The binder covers a surface of a KH domain-containing protein from Verrucomicrobiota, where the edge of a β-sheet lies beside a group of helices. It is a 78-residue minibinder, which pairs a short strand with that edge and rests its own helices against those of the target.

Target sequence: MKIPSMQVVTDQIRSFIQYIAVQFIQHPEKAQLKVAELGPQKLRFKLVLEKSDVALLIGRNGFSASAIRAVMKAAAERASVQATLQIHSHEEEEEMLARESQH

Starting binder: SPKETISFAEEQRKLYGDGKPDIELLKKTHKDNIEAIELAKEGMSPEERKEFEKGALPKLQKLLEKRKKEIEELEAAQ

The two are predicted to dock like this:
Amino acid sequence: MKIPSMQVVTDQIRSFIQYIAVQFIQHPEKAQLKVAELGPQKLRFKLVLEKSDVALLIGRNGFSASAIRAVMKAAAERASVQATLQIHSHEEEEEMLARESQH
Amino acid sequence: SPKETISFAEEQRKLYGDGKPDIELLKKTHKDNIEAIELAKEGMSPEERKEFEKGALPKLQKLLEKRKKEIEELEAAQ
Repeated sequence: MKIPSMQVVTDQIRSFIQYIAVQFIQHPEKAQLKVAELGPQKLRFKLVLEKSDVALLIGRNGFSASAIRAVMKAAAERASVQATLQIHSHEEEEEMLARESQH
Repeated sequence: SPKETISFAEEQRKLYGDGKPDIELLKKTHKDNIEAIELAKEGMSPEERKEFEKGALPKLQKLLEKRKKEIEELEAAQ
């Protein structure tokens, strides 16, 4: 039984997030997926979207975000990786980046 | 820490090649994502699986079927 590498796990999760998200959002041309390795066994995925598309993914019941997180958790656990998914608007991402650059 | 940003527009170009889709890549990606869902189900507790099968899974299955039909239509158009 073989544990997947970090790169394999990263690629699997990235592909899945994109595969599902593209089927819900209205503006895929403005969508970005950012990936950061925060530590040896810790990944952070950020899905940055138009504000209306954030609402579609999180919206009533939060169905699509919940499904994405469930599959992501299972894939990461197979490799003993902690993975999180943040879903932001472009405005929220710009605000966060501006705060980081002030320090 | 390494960081990577992926534009959905750039990924769509890889898959669809500006109107000339890479059918084999689309099929592989579809198969890999079906497998990801099945592996997730296998890793869930009985309670988690019941909740997943009641809520998210039927909706994921609709998306998978829609995507399968899209790939079949693109392949038939070649």

All structures and outcomes here come from computation, and none has been measured. Each variant is made from the running best, which is initially the starting binder.

Compare the I6Y variant with the starting binder: which is predicted to bind the target more tightly?

Result: The I6Y variant, by a wide margin, and it becomes the running best. On the binder's strand, Ile6 leans on target Arg14 and shares a backbone hydrogen bond with target Leu33. Tyrosine keeps both and also reaches target Val35. Nearby, binder Glu11 gains a salt bridge to target Arg14, and the backbone of binder Ser7 bonds to target Gln18. The broad ring probably seats the strand better between the target's sheet and helix.

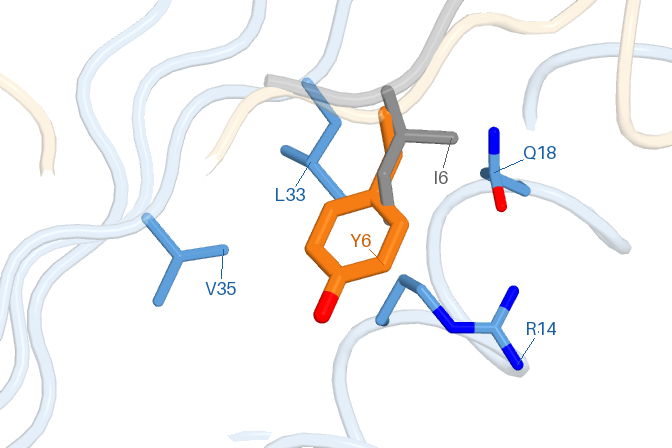
I6Y, with the old side chain in gray, the new one in orange, and target Arg14, Gln18, Leu33 and Val35 in blue. In every panel, a dashed line is a polar contact in that particular model; the text follows the consensus of the predictions, so the two can differ.

Is S1N/A36L expected to enhance or reduce affinity?

Result: It is expected to enhance it, and both mutations are carried forward. Ala36, in the binder's second helix, only grazes target Phe16 and Val71, whereas leucine settles against target Gln12, Phe16 and Ala75. Binder position 1 makes no lasting contact either way, so filling this largely hydrophobic hollow is the likelier cause, though neither mutation is tested alone.

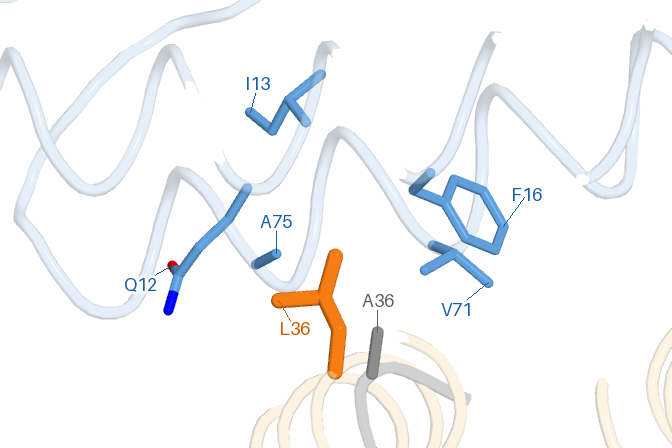
A36L beside target Gln12, Ile13, Phe16, Val71 and Ala75.

Where does the H30K/N33L variant land relative to the running best?

Result: Far below it in the predictions. In the second helix, binder His30 touches and hydrogen-bonds to target Tyr19, while lysine finds no stable partner. Binder Asn33 bonds to target Ser15 and the backbone of Phe16; leucine stays against the target's Phe16 and Tyr19 but cannot make those bonds. Either loss of polar contact could be responsible.

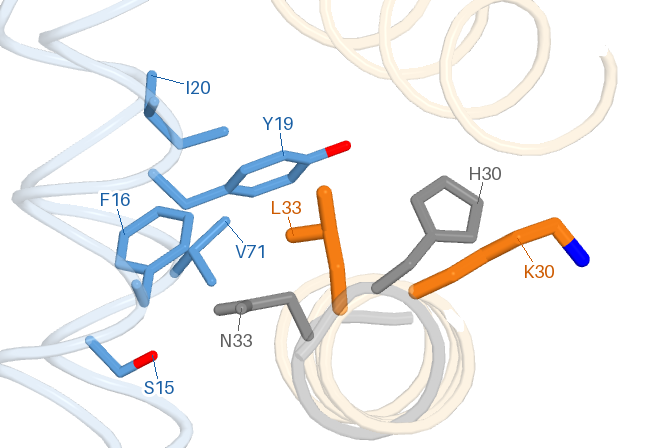
H30K and N33L near target Ser15, Phe16 and Tyr19.

Does the A56K variant lose affinity for the target?

Result: No, predicted affinity is preserved. Ala56, in the binder's third helix, rests on target Ala67, and lysine extends the contact to target Ser66. This brings no evident benefit, so alanine stays.

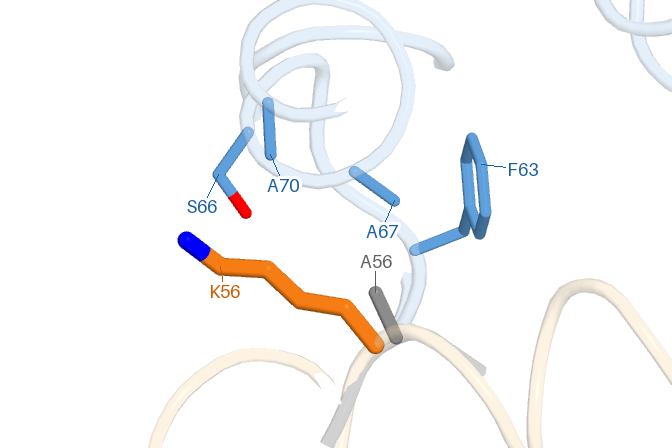
A56K with target Phe63, Ser66, Ala67 and Ala70.

How does T29V affect the binder's recognition of the target?

Result: Predicted recognition is essentially the same, and the mutation is not kept. Threonine and the similarly shaped valine both touch target Tyr19 from the second helix, which suggests that the hydroxyl adds little.

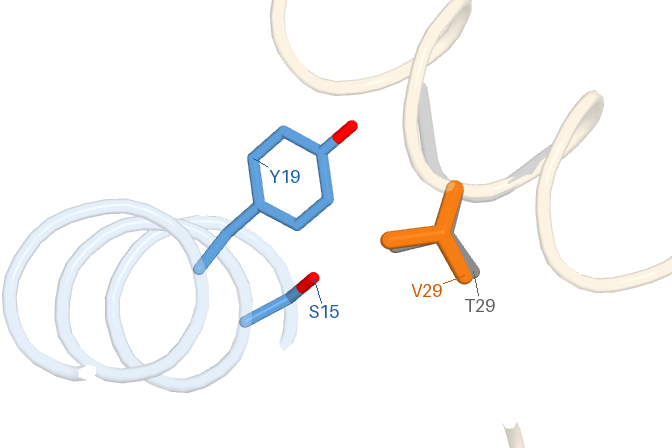
T29V next to target Ser15 and Tyr19.

Compare the L63F variant with the running best: which is modelled to bind more tightly?

Result: Neither; they look equivalent, and leucine remains. Binder Leu63, in the third helix, lies against target Gln23 and Phe24. Phenylalanine retains only the Gln23 contact, so its larger ring finds no new partner.

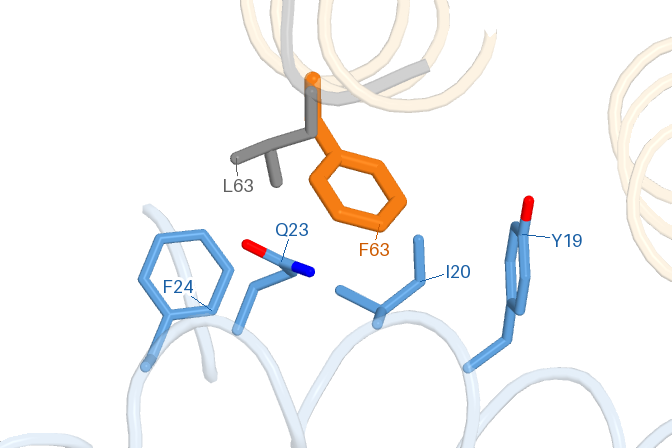
L63F among target Tyr19, Ile20, Gln23 and Phe24.

Is N33H expected to be affinity-enhancing or affinity-reducing?

Result: It is expected to be enhancing, and it joins the running best. Histidine preserves asparagine's hydrogen bonds to target Ser15 and the Phe16 backbone, stays against target Phe16 and Tyr19, and now fits closely against Ser15 too. Its ring seems to suit the site by combining polar atoms with a flat packing surface. The gain comes even though binder His30 loses its hold on target Tyr19.

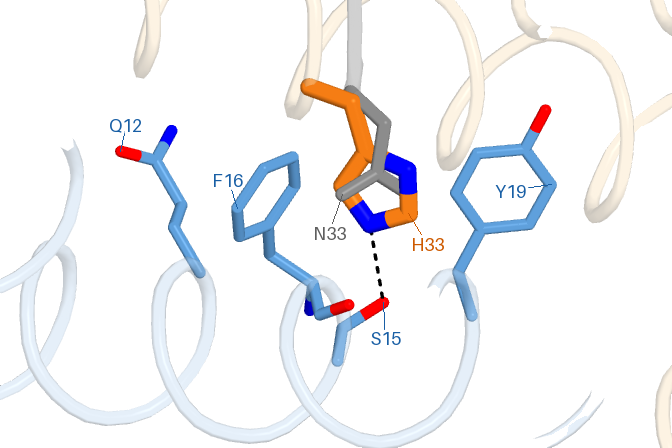
N33H with target Gln12, Ser15, Phe16 and Tyr19.

Where does A9H/H33S land relative to the running best?

Result: It is predicted to land far below. Position 9, in the binder's first helix, only brushes target Pro28 and Glu29 with either side chain. Binder Ser33 still touches target Phe16 and Tyr19 but lacks histidine's hydrogen bonds, perhaps because it is too short. Binder His30 regains its bond to target Tyr19 without rescuing the design. Position 33 is the natural suspect, although A9H may contribute.

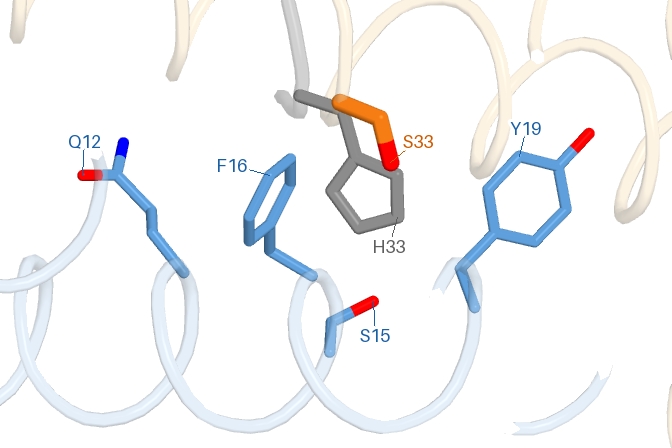
H33S facing target Gln12, Ser15, Phe16 and Tyr19.

Does the R67S variant lose affinity for the target?

Result: Yes, predicted affinity is lost. Binder Arg67, in the third helix, lies against target Tyr19. Serine keeps that contact and even adds a hydrogen bond, so the local contacts do not explain the decline. The cause may be indirect, as binder His33 loses its bond to the backbone of target Phe16.

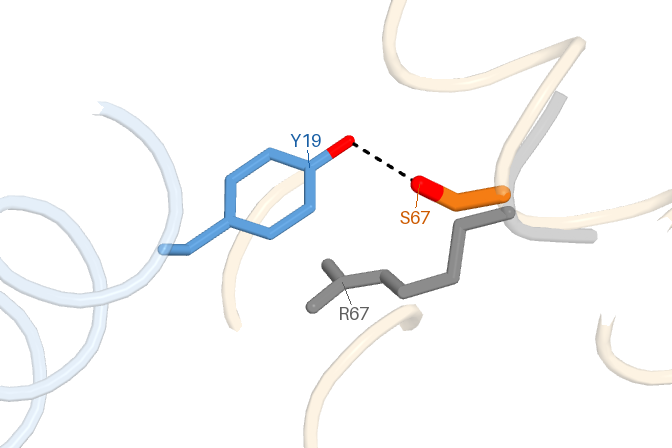
R67S beside target Tyr19.

What does H33A do to recognition of the target?

Result: Recognition is predicted to suffer. Alanine still meets target Phe16 and Tyr19, but gives up the contact with target Ser15 and all of histidine's hydrogen bonds. Made alone, this mutation shows that histidine matters here, probably through its reach and polarity.

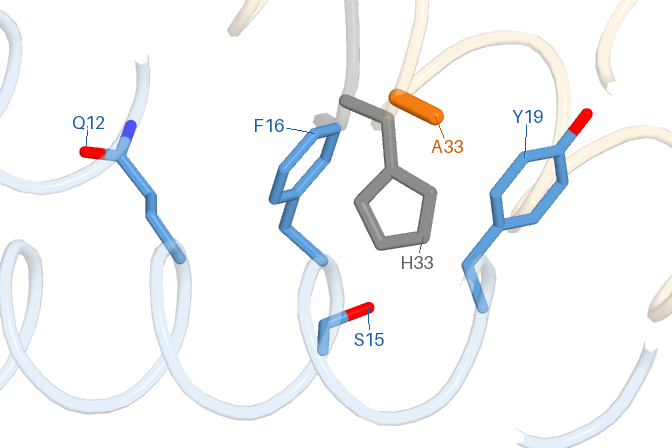
H33A near target Gln12, Ser15, Phe16 and Tyr19.

Compare the D32R variant with the running best: which is predicted to bind more tightly?

Result: The running best, by a large margin. Binder Asp32 touches target Gln12 from the second helix, whereas arginine holds no persistent contact. Neighbouring His33 also loses its bond to the target's Phe16 backbone. The longer, oppositely charged side chain may unsettle this stretch, though size and charge cannot be separated.

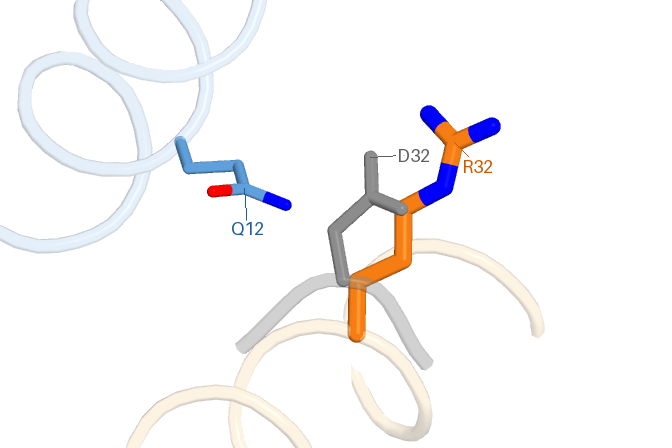
D32R next to target Gln12.

Is S7N/Q12F expected to raise or lower affinity?

Result: It is expected to lower it. On the strand, Asn7 trades serine's backbone bond to target Gln18 for a hydrogen bond to target Gln32. In the binder's first helix, Phe12 keeps glutamine's contact with target Val22 and adds target Gln18. The new contacts apparently fail to make up for what is lost, but the blame cannot be assigned to one mutation.

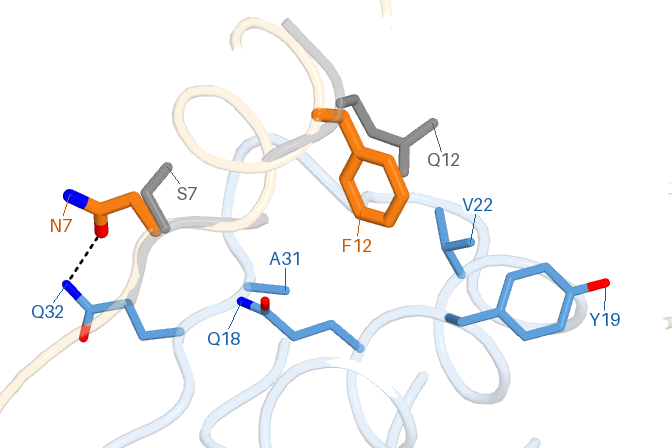
S7N and Q12F with target Gln18, Val22 and Gln32.

Where does the Q12W/G43Y variant land relative to the running best?

Result: Far below it, as computed. Binder Trp12 loses glutamine's contact with target Val22. At the end of the second helix, Gly43 hardly reaches target Ala74 and Arg78, while tyrosine presses against both and against target Glu77. Elsewhere, binder Phe8 parts from target Gln32, and binder Asp32 from target Gln12. One or both bulky rings may shift the binder's seating.

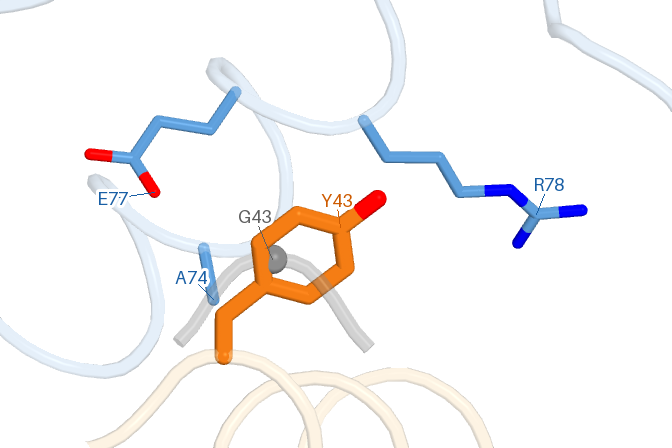
G43Y beside target Ala74, Glu77 and Arg78.

Does the Q12A variant lose affinity for the target?

Result: No, affinity is predicted to hold, and the running best is unchanged. Alanine also gives up target Val22, so that contact looks dispensable. Its loss alone is therefore unlikely to explain Q12W/G43Y.

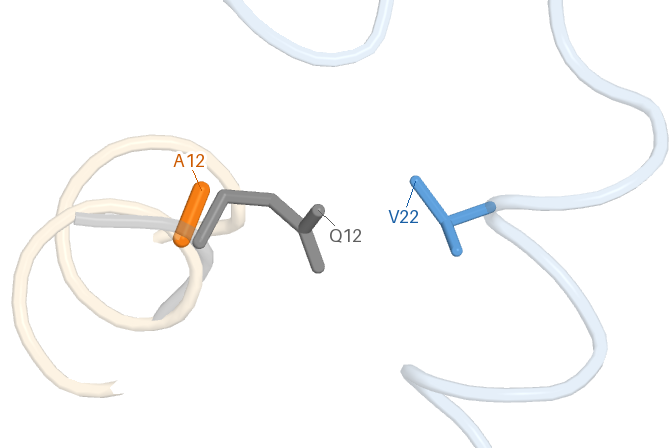
Q12A near target Val22.

How does E4V/E38W affect recognition of the target?

Result: Modelled recognition suffers. Binder position 4 pairs with target Val35 through its backbone, which valine does too. In the second helix, Glu38 touches target Met1 and tryptophan does not. Binder Phe8 also loses its backbone bond to target Ala31, hinting at a wider disturbance that either mutation could cause.

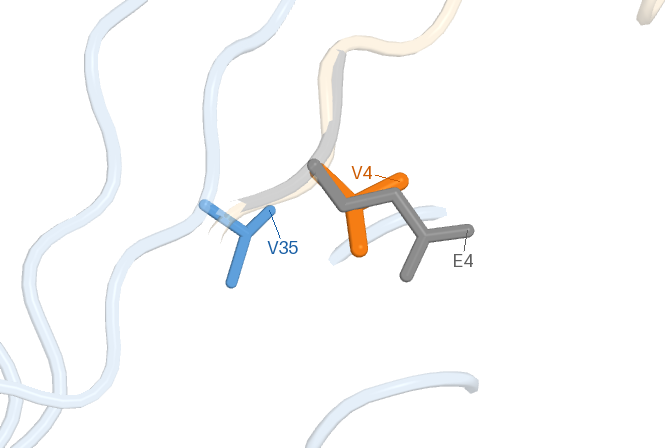
E4V alongside target Val35.

Compare the T29L variant with the running best: which is expected to bind more tightly?

Result: Neither, so threonine is retained. In the current design, binder Thr29 merely skims target Ser15, as does leucine. Together with T29V, this suggests a tolerant position at the rim of the interface.

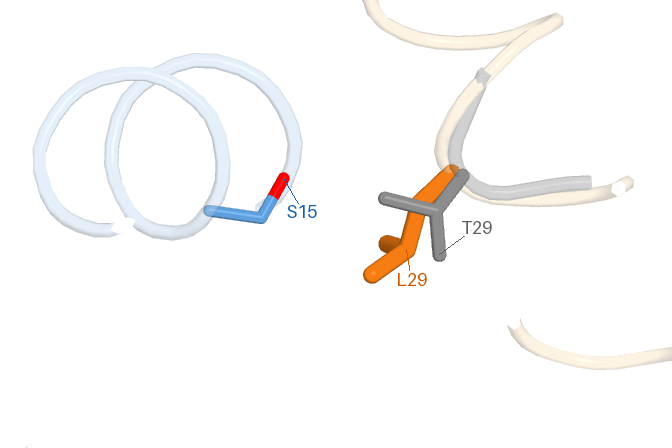
T29L near target Ser15.

Is Y6G expected to be affinity-enhancing or affinity-reducing?

Result: It is expected to be strongly reducing. Glycine loses tyrosine's contacts with target Arg14 and Val35, and even the backbone bond to target Leu33. Adjacent binder Thr5 comes away from target Gln32 and Lys34. With no side chain and a more flexible backbone, glycine probably loosens the strand pairing.

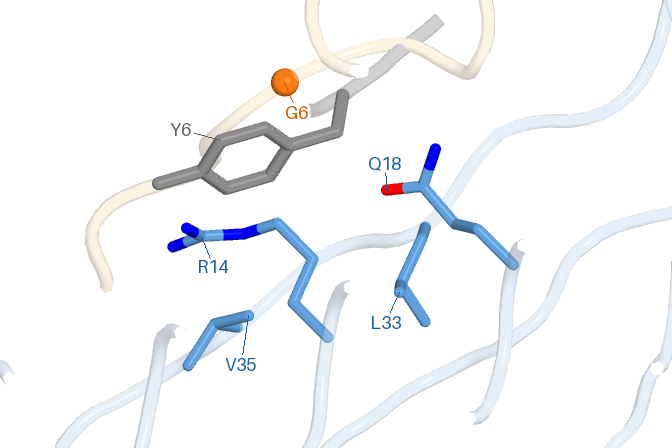
Y6G with target Arg14, Gln18, Leu33 and Val35.

Where does E38L/L63K land relative to the running best?

Result: The prediction puts it far below. Binder Leu38 loses target Met1, while Lys63 keeps the backbone bond that leucine now makes to target Tyr19 and adds contact with target Gln23. Binder Phe8 loses target Ile25 and its backbone bond to target Ala31. Both variants that replace Glu38 fare worse, but each carries another mutation, so its role is unproven.

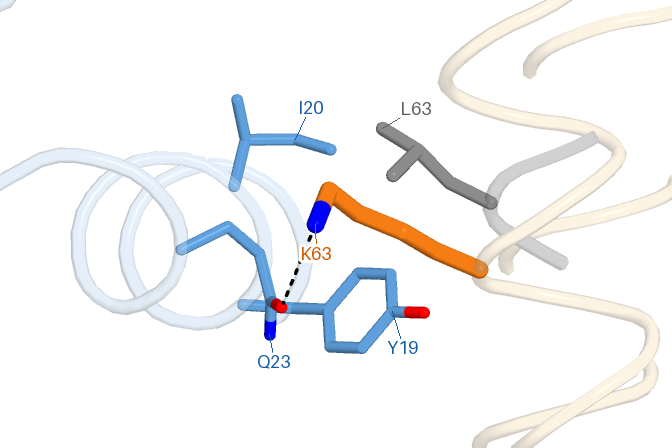
L63K beside target Tyr19, Ile20 and Gln23.

Does the A56K/R67Q variant lose affinity for the target?

Result: No, computed affinity is about the same, and neither mutation is adopted. Binder Lys56 keeps alanine's contact with target Ala67, bonds to target Ser66 and reaches target Ala70, again without evident gain. Binder Gln67 rests on target Tyr19 as arginine does. Since serine fares worse there, length may matter more than charge.

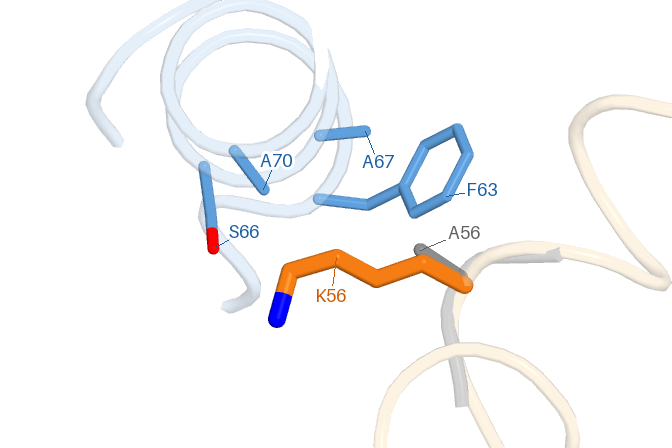
A56K near target Phe63, Ser66, Ala67 and Ala70.

The best design overall is S1N/I6Y/N33H/A36L, which is predicted to bind far better than the starting binder and has a confidently modelled interface.

Final sequence: NPKETYSFAEEQRKLYGDGKPDIELLKKTHKDHIELIELAKEGMSPEERKEFEKGALPKLQKLLEKRKKEIEELEAAQ

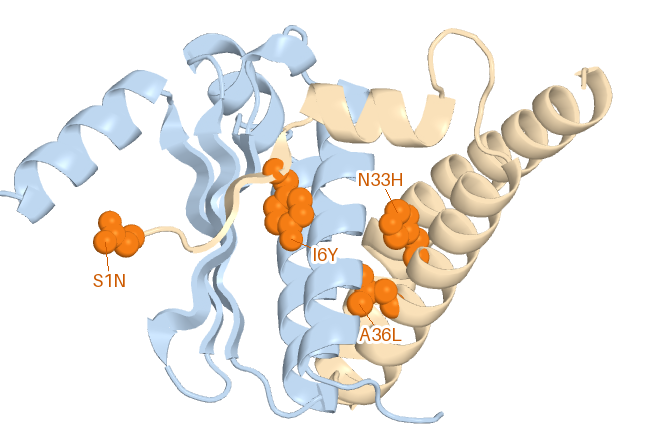
The whole final complex, with the target in pale blue, the binder in pale orange and the side chains that differ from the start as orange spheres.

Along the target's sheet edge, the predictions favor a binder whose backbone pairs with target Val35, Leu33 and Ala31 through positions 4, 6 and 8. Tyrosine at position 6 bridges target Arg14 and Val35, and binder Glu11 offers Arg14 an opposite charge. Binder Phe8 nestles among target Ala21, Val22, Ile25 and Leu47, although no variant tests it.

Against the target's helices, they favor histidine at binder position 33, where a side chain can both hydrogen-bond to target Ser15 and lie against Phe16 and Tyr19. A hydrophobic leucine at position 36 appears to suit the hollow by target Phe16 and Ala75. Aspartate is preferred to arginine at 32, a long side chain seems useful at 67, and keeping Glu38 is prudent.

The predictions argue against glycine at binder position 6, small or nonpolar residues at 33, and bulky aromatics placed together at 12 and 43. The single mutations tried at 29, 56 and 63 change little, so an extra contact appears to count for less than a side chain that fits its site and leaves the strand pairing and central hydrogen bonds intact.